How does a protein grip a helical surface where a few greasy side chains lie among many charged and polar ones? Covering the hydrocarbon releases water, but each polar group buried along with it needs a new partner. That is the problem posed by this site on tubulin-specific chaperone A from Psoroptidia, and our binder is a nanobody of 120 residues.

Target sequence: MSDPKINQIRIRTGVLKRSIKEKQSYEQELIRESERLNKMRELQKDEYEINKQQEIINETAMLLPDCQKRITAAYHDLQQLVEGMGEDYAENEIYLAAKALLQESSIP

Starting nanobody: QVQLQESGGGLVQAGGSLRLSCAASGSTSNILGMGWYRQAPGKQRELVAHSFDPLFTKYADSVKGRFTISRDNAKNTVYLQMNSLKPEDTAVYYCNAFVFDPSGRFEIYWGQGTQVTVSS

Predicted structure:
């Protein structure tokens, strides 16, 4: 398919998907790192080890705002492309996949 | 700076359902996510479910399909709907909140816990 509009939608759908997965990966890591910190405190590990784990958590948490900015920008870009499409694309698989992702990613 | 209040625990027969609630108060603007952990006698506290945003919810494998976490951000409240309860679900259930303050400090706040007992 050499349709430029469909190719743009394919690319932007990929960008949004990857941006969402990246943020979710850090959120999942925060859960794991926090569980490790809780266990270290329960086992009464020394202050040096507790502080090192706290720093790891802080570093992970600091990544979330930029991840959200990238998701928001990628969502907006894809949404504009999809809203600019006519009915000629209504049954196109790439177009439909983009609409589904936007619906799944929207905040109520 | 964040206070958490759980409710909804109790005694229930196996196969039954309970709904836990946890309301956050205080400095709630920096809450990243809220979740539920549990601790059975003689065991370590373990994750049950956690929710950061509408796109990401994590469940322990042992509760998938039976428990559902949800959030009402307007009320700073997280819920845990527990269906098809088993005796193995008996534990004290703790709410927590992950808070990331603008100065870059990450903090975890815990509630007091609510007992859930599932009789056979």
């Amino acid at each position: 398919m050499s349709d430029p509009k469909i190719n743009q939608i394919r690319i932007r759908t990929g960008v949004l998907k990857r941006s969402i997965k990246e943020k979710q990966s850090y959120e999942q890591e925060l859960i794991r790192e926090s569980e490790r910190l809780n266990k270290m405190r329960e086992l009464q590990k020394d202050e040096y080890e507790i502080n090192k784990q706290q720093e790891i958590i802080n570093e992970t948490a600091m990544l979330l705002p930029d991840c959200q900015k990238r998701i928001t920008a990628a969502y907006h870009d894809l949404q504009q492309l999809v809203e600019g499409m006519g009915e000629d694309y209504a049954e196109n698989e790439i177009y439909l996949a983009a609409k589904a992702l936007l619906q799944e990613s929207s905040i109520p | 700076q964040v206070q958490l209040q759980e409710s909804g625990g109790g005694l229930v027969q196996a196969g039954g359902s309970l709904r836990l609630s946890c309301a956050a108060s205080g400095s709630t603007s920096n809450i990243l996510g809220m979740g539920w952990y549990r601790q059975a006698p003689g065991k370590q506290r373990e994750l049950v479910a956690h929710s950061f945003d509408p796109l990401f919810t994590k469940y322990a494998d042992s509760v998938k399909g039976r428990f559902t976490i949800s959030r009402d951000n307007a009320k700073n409240t997280v819920y845990l709907q527990m269906n098809s309860l088993k005796p193995e679900d008996t534990a004290v259930y703790y709410c927590n909140a992950f808070v990331f303050d603008p100065s870059g400090r990450f903090e975890i706040y815990w509630g007091q816990g609510t007992q859930v007992t599932v009789s056979s």

Every structure and binding outcome here is a computational prediction, and none comes from an assay. Residues are numbered sequentially along each chain, without an antibody numbering scheme. All edits are in the binder, and each mutant is made from and compared with the parent, the best design so far.

## L55R and F56W

Is the L55R, F56W mutant an improvement over the starting design? No, it is a predicted step backward. In CDR2, L55 touches target I20 and S105 and makes a backbone hydrogen bond to target Q24, while arginine finds no lasting partner. F56 lies across target Q24, E27, Q28 and I31, but tryptophan keeps only Q24. Either loss could be responsible.

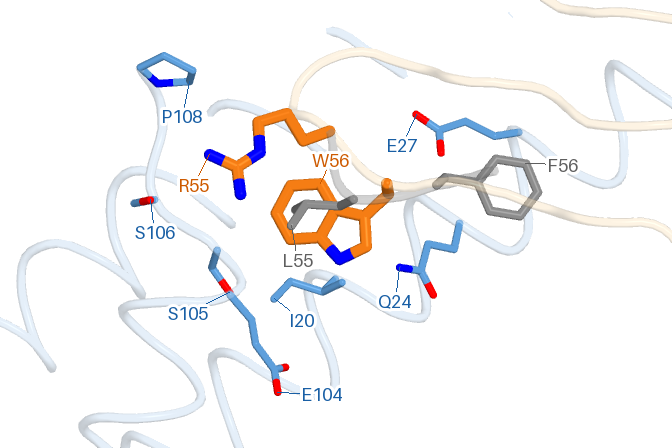
L55R and F56W near target I20, Q24, E27 and S105, with old side chains gray, new ones orange and target residues blue. Only one of the repeated predictions is pictured each time, with dashes for its possible hydrogen bonds; the text goes by what most predictions agree on, which may be fewer bonds.

## L32F

If L32F were made, would binding suffer? Yes, it is expected to. This CDR1 leucine only grazes target L30 and L64, and phenylalanine settles against both, but binder F98 loses target I31. Perhaps the ring gains its contacts at a neighbor's expense.

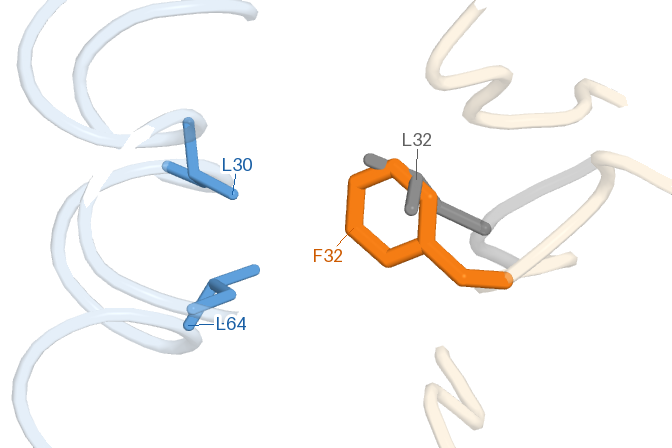
L32F beside target L30 and L64.

## F100T

Does F100T enhance binding? No, it reduces predicted binding. In CDR3, F100 covers target A61 and M62, whereas threonine holds no contact. Binder F106 gains target N58 and binder W110 gains target N38, yet these do not compensate. Threonine is probably too short and polar for this hydrophobic patch.

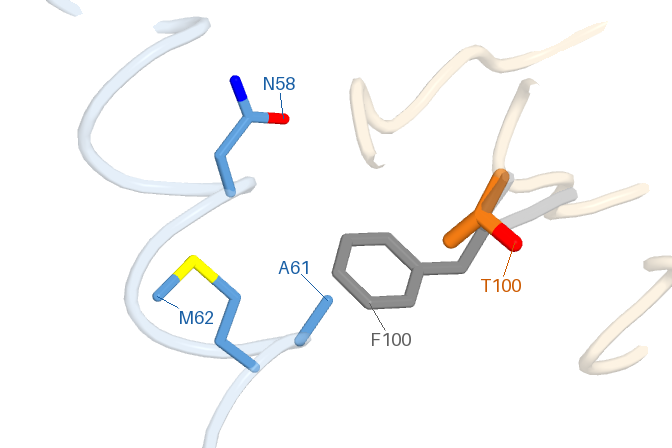
F100T with target N58, A61 and M62.

## D53Y

Is D53Y an improvement over the parent? Yes, a predicted improvement. The CDR2 aspartate forms a salt bridge with target K23, but also sits near the negative charge of target E27. Y53 instead makes a backbone hydrogen bond to that lysine, while binder L55 loses its bond to target Q24. Relief from repulsion plausibly outweighs the salt bridge. D53Y is carried forward.

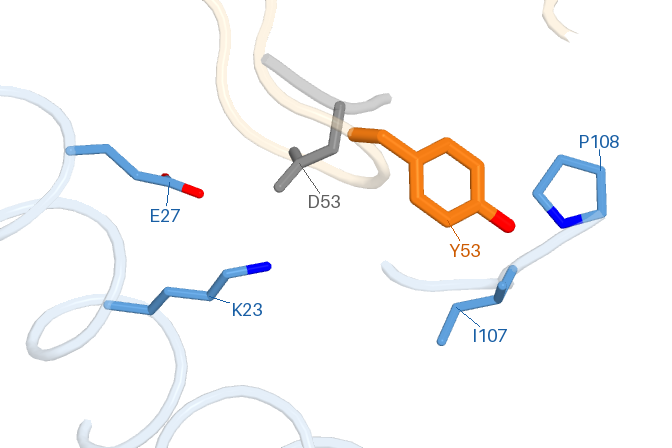
D53Y with target K23, E27, I107 and P108.

## F56T and R105Q

Would binding suffer with F56T and R105Q? Yes, computed binding suffers. T56 keeps target Q24 and hydrogen-bonds to target E27, but gives up the ring's contact with target Q28. In CDR3, R105 skims target Q54 and N58, and glutamine skims only the latter. Binder F98 also loses target S34. The lost ring is a plausible cause, though neither edit is isolated.

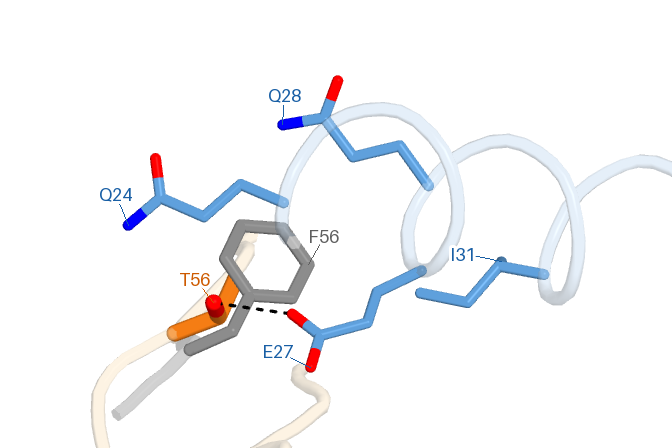
F56T against target Q24, E27, Q28 and I31.

## F52Y

Does F52Y enhance binding? No, it sharply reduces predicted binding. F52 in CDR2 nestles against target E27, L30 and I31. Tyrosine leaves the two hydrophobic residues and lies against target K23 and E27. Binder Y37 loses a hydrogen bond to target E35, and binder P54 loses target I107. The added hydroxyl seems to resist burial and shift the pose.

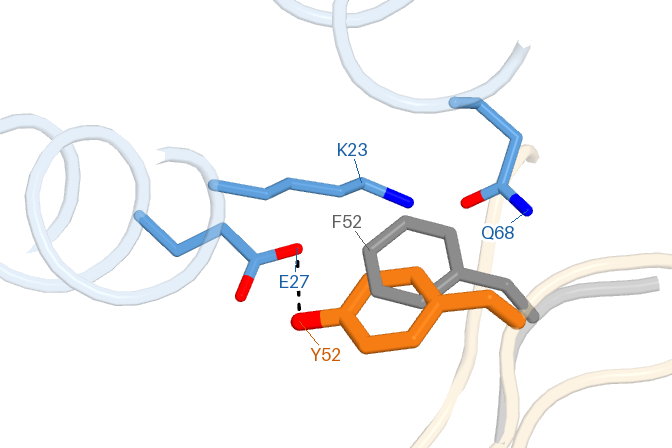
F52Y near target K23, E27 and Q68, with the old binder laid onto the new pose.

## L32G, Y53P and F98W

Is the L32G, Y53P, F98W mutant better than the parent? No, it is a large predicted step backward. G32 drops light contacts with target L30, A61 and L64. P53, which has no backbone NH, loses the hydrogen bond to target K23. W98 in CDR3 keeps target L30 and I31 but loses S34. Despite gains elsewhere, binder F52 also comes off target L30 and I31, so several disruptions may contribute.

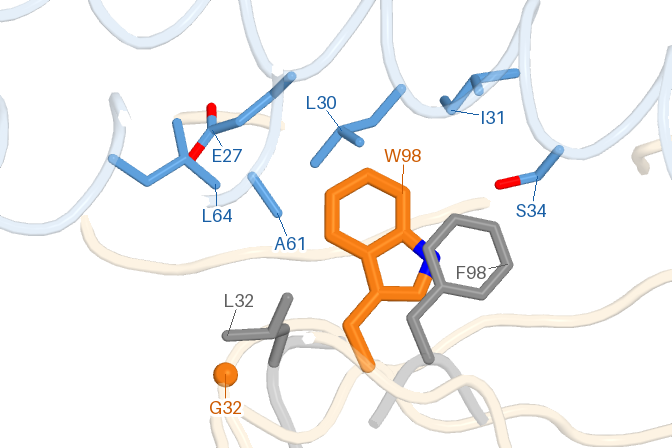
F98W and L32G with target L30, I31, S34, A61 and L64.

## F52Y, F56S and F106N

If F52Y, F56S and F106N were made, would binding suffer? Yes, badly, according to the prediction. The binder cannot be placed reliably, so its new contacts are unknown. In the parent, these rings together cover target Q24, E27, Q28, L30, I31 and I57. All three replacements are more polar, but F52Y is already costly alone, leaving the others' share uncertain.

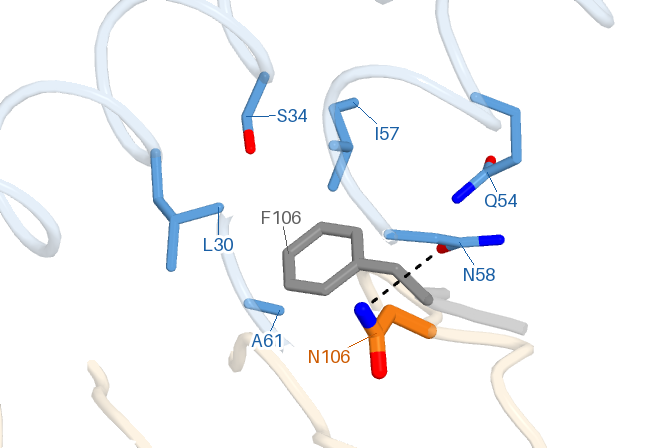
F106N with target L30, Q54, I57 and N58.

## F52Y and P54T

Does pairing F52Y with P54T enhance binding? No, predicted binding falls steeply, and no trustworthy arrangement of the complex emerges. The parent's P54, in CDR2, rests against target Q68 and I107. We can say that threonine fails to rescue F52Y, but cannot judge it on its own.

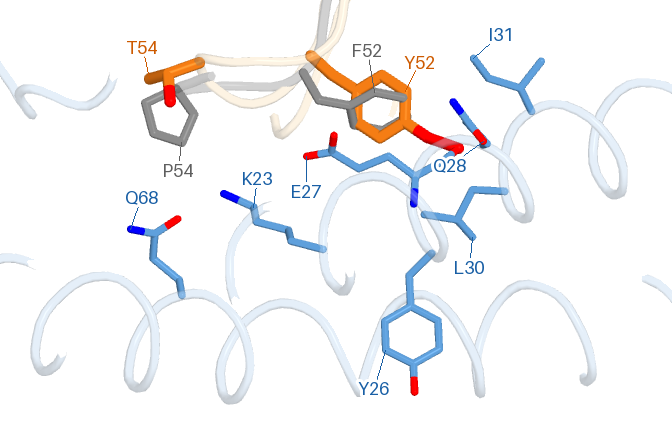
F52Y and P54T with target K23, E27, L30, I31 and Q68.

## L32V, L55R and R105D

Is the L32V, L55R, R105D mutant an improvement? No, it is computed to be a step backward. V32 falls out of contact, and D105 only brushes target N58. R55 trades target I20 and S105 for target P108 and a hydrogen bond to the backbone of target S106. Although binder L47 and F100 gain contacts, binder Y37 loses its bond to target E35 and binder P54 loses target I107. The new contacts apparently do not repay the old.

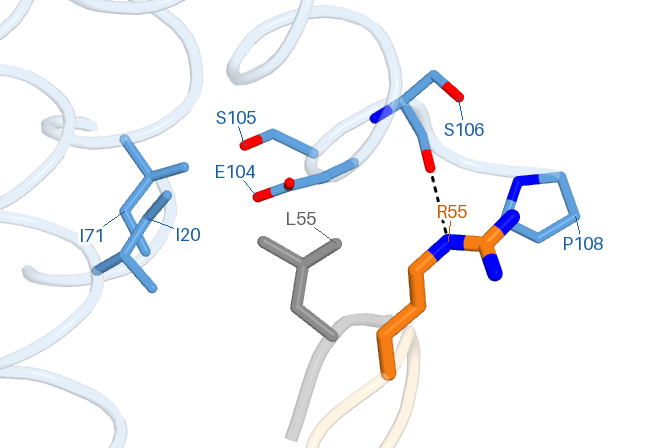
L55R with target I20, S105, S106 and P108.

## P54M, F100L and I108A

Would binding suffer with P54M, F100L and I108A? No, it is predicted to hold steady. M54 keeps target I107 but loses Q68, and A108 in CDR3 scarcely reaches target S34, which binder F106 now touches. L100 retains target A61 and M62 and adds P65. Gains and losses may cancel, and the parent stays.

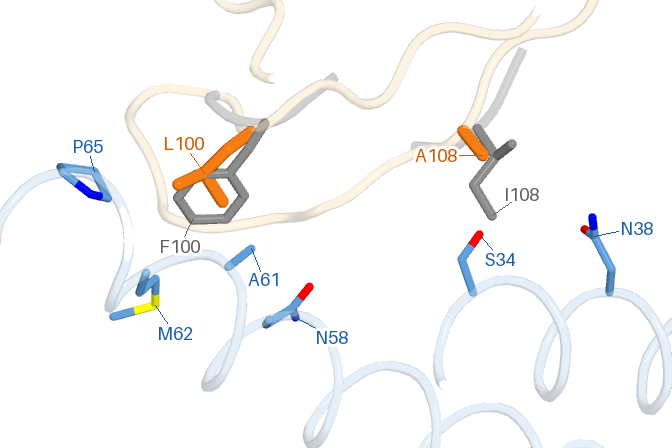
F100L and I108A with target S34, A61, M62 and P65.

## F100L and R105Y

Does the F100L, R105Y mutant enhance binding? Yes, it enhances predicted binding. L100 again adds target P65 to A61 and M62, suggesting that a branched hydrocarbon suits this patch. Y105 lies against target Q54, which arginine only skims, while binder L55 loses target I20. Either edit could supply the gain, and both are carried forward.

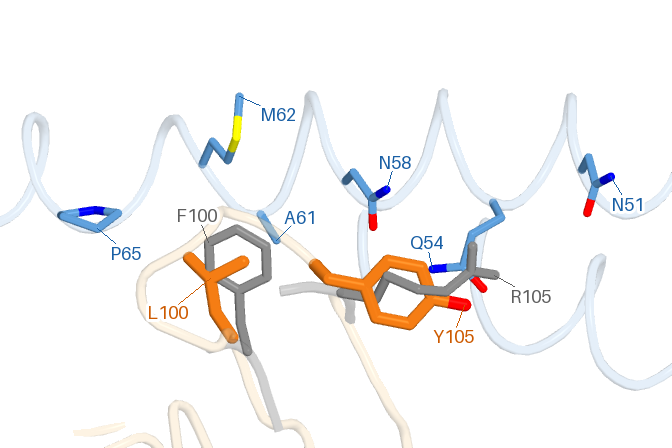
F100L and R105Y with target Q54, N58, A61, M62 and P65.

## S29D, P54A and F106L

Is the S29D, P54A, F106L mutant an improvement over the new parent? No, it is a large computed step backward, with no dependable structure to explain it. In the parent, S29 in CDR1 has no stable partner, P54 meets target Q68 and I107, and F106 covers target L30, I57, N58 and A61. Two contacting side chains shrink at once, and their effects cannot be separated from that of the added charge.

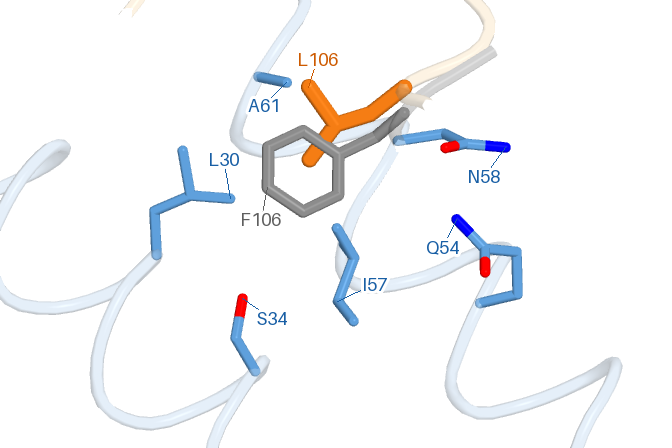
F106L with target L30, I57, N58 and A61.

## S29D, N30G and Y53D

If S29D, N30G and Y53D were made, would binding suffer? Yes, it is expected to. Neither CDR1 position engages the target before or after. D53 recovers its salt bridge with target K23, along with its closeness to target E27. Binder L55 and F56 regain contacts, while binder P54 loses target Q68. The result fits the idea that a negative charge at binder position 53 is costly overall.

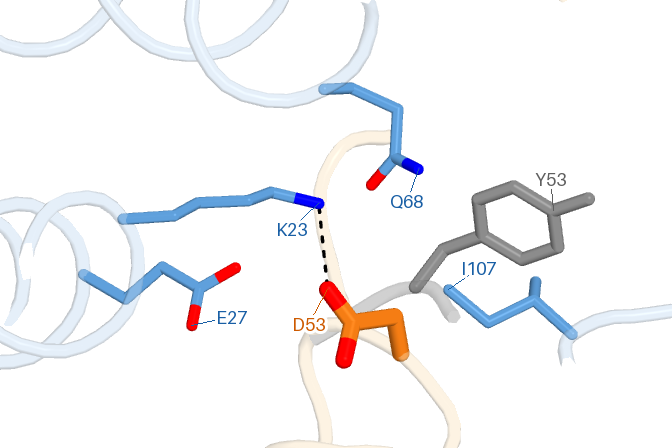
Y53D with target K23, E27, Q68 and I107.

## P54A and F106L

Does the P54A, F106L mutant enhance binding? No, it greatly reduces predicted binding. A54 loses target I107 and only grazes target K23 and Q68. L106 no longer presses against target N58, but keeps target L30, I57 and A61 and the backbone hydrogen bonds to target Q54 and N58. Losing proline, which also stiffens the loop, looks like the larger change, though this pair cannot prove it.

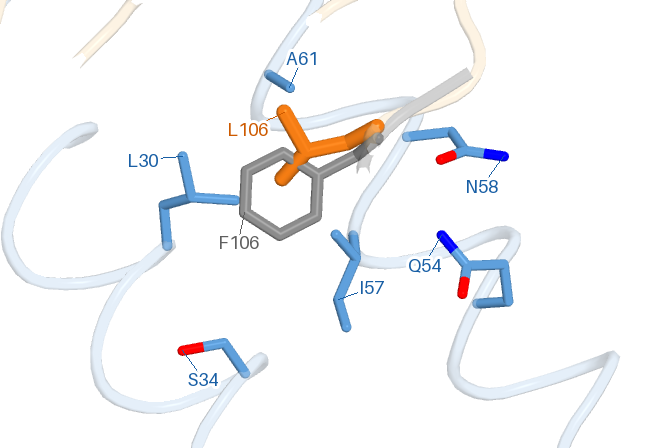
F106L among target L30, Q54, I57, N58 and A61.

## P54A, T57Q and F106L

Is the P54A, T57Q, F106L mutant better than the parent? No, it is predicted to be far worse. Binder position 57 in CDR2 stays out of contact with either side chain. A54 has no lasting partner, L106 sits as in the previous mutant, and binder F98 loses target I31. Glutamine offers no apparent rescue.

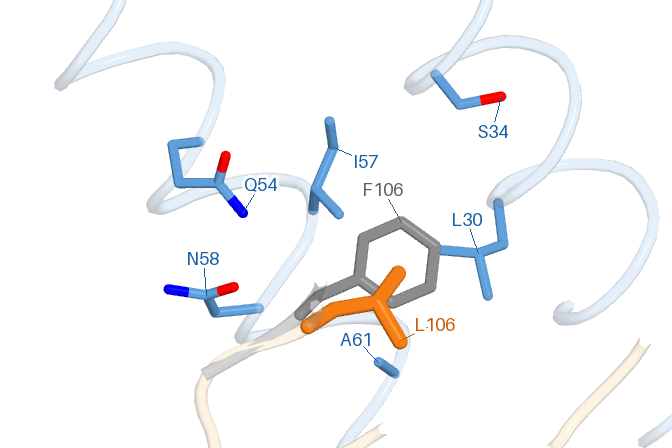
F106L beside target L30, S34, I57 and A61.

## N30G, D101T and F106L

Would binding suffer with N30G, D101T and F106L? No, predicted binding actually improves. Binder positions 30 and 101 make no steady contact before or after. L106 keeps the backbone bonds and target L30, I57 and A61, while binder Y105 takes over the packing against target N58. These contacts do not clearly explain the gain, and altered loop shape or charge may contribute.

All three edits are carried forward. Since leucine is tolerated here, P54A becomes the likelier cause of the earlier losses that include F106L.

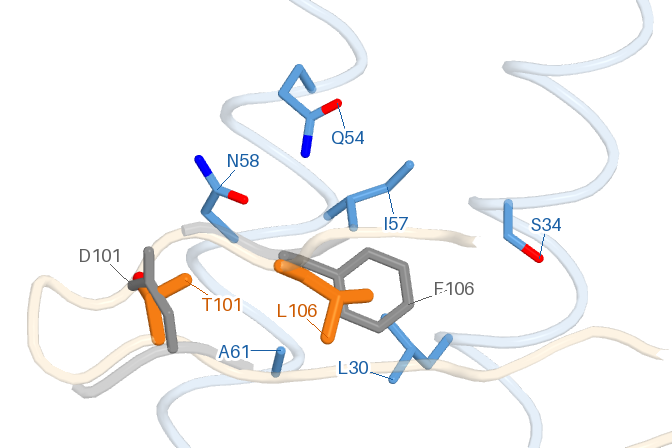
F106L and D101T with target L30, Q54, I57, N58 and A61.

## F56M, Y105K and L106F

Does the F56M, Y105K, L106F mutant enhance binding? No, computed binding drops sharply. M56 touches the same target residues as the ring, Q24, E27 and Q28, and F106 regains packing against target N58. K105, however, only brushes that asparagine, losing tyrosine's hydrogen bond and close contact with target Q54. That is the most visible loss, although the other edits may share the cost.

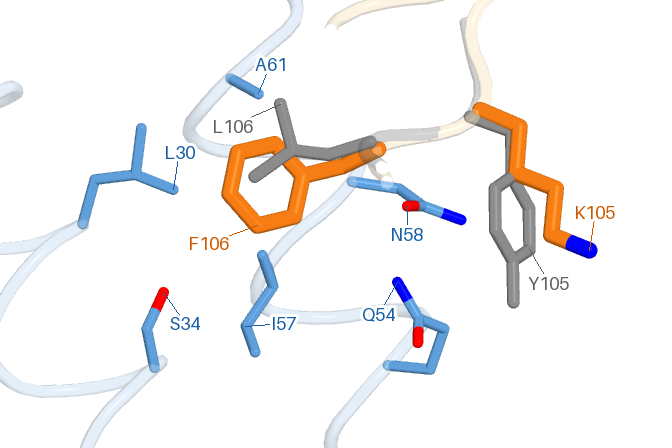
L106F and Y105K with target L30, Q54, I57 and N58.

## Y53D, T101D and Y105R

Is the Y53D, T101D, Y105R mutant an improvement over the parent? No, it is a large predicted step backward. D53 again pairs with target K23 close to target E27, and D101 stays out of contact. R105 touches target Q54 but loses the hydrogen bond to it and the contact with target N58. Binder L55 and F56 gain contacts, but binder P54 leaves target Q68 and I107, and binder Y37 loses packing against target E35. The three replaced residues appear valuable as a group.

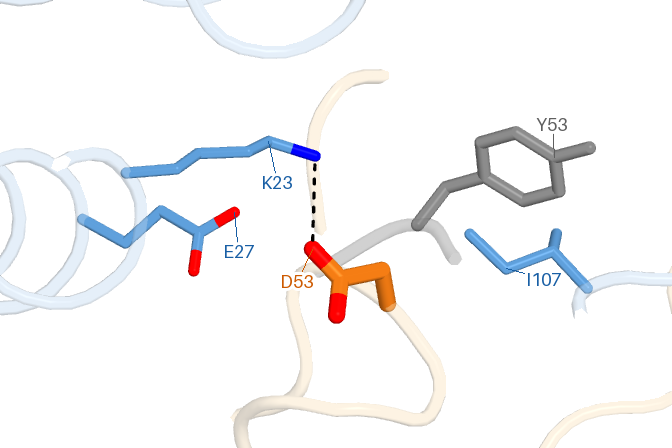
Y53D with target K23, E27 and I107.

## What this target wants

The best design is the N30G, D101T, F106L mutant, which also inherits D53Y, F100L and R105Y. It is predicted to bind far better than the start, with a confidently modelled interface.

Final nanobody: QVQLQESGGGLVQAGGSLRLSCAASGSTSGILGMGWYRQAPGKQRELVAHSFYPLFTKYADSVKGRFTISRDNAKNTVYLQMNSLKPEDTAVYYCNAFVLTPSGYLEIYWGQGTQVTVSS

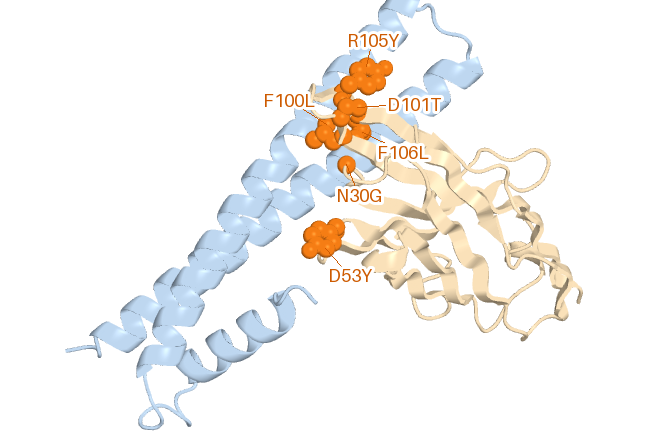
The whole final complex, with the target pale blue, the binder pale orange and side chains that differ from the start as orange spheres.

The predictions favor a hydrophobic center over target L30 and I31. Binder F52 covers both and reaches target E27 and L64, supported by binder H50, K58 and F98. In CDR3, they favor substantial nonpolar side chains: leucine at 100 against target A61, M62 and P65, and leucine at 106 against target L30, I57 and A61, with backbone hydrogen bonds to target Q54 and N58.

Around that center, they favor uncharged rings. Binder Y53 sits by target K23, binder P54 against target Q68 and I107, and binder F56 across target Q24, E27 and Q28. Binder Y105 hydrogen-bonds to target Q54, as framework Y37 does to target E35. Of the retained edits, only D53Y is shown to help on its own.

The clearest things to avoid in the binder, each from a single edit, are a tyrosine hydroxyl at 52, aspartate at 53, a small polar residue at 100 and phenylalanine at 32. With less certainty, because the edits come in groups, the predictions also disfavor alanine at 54, arginine at 55, replacing F56, and trading Y105 for a charged side chain.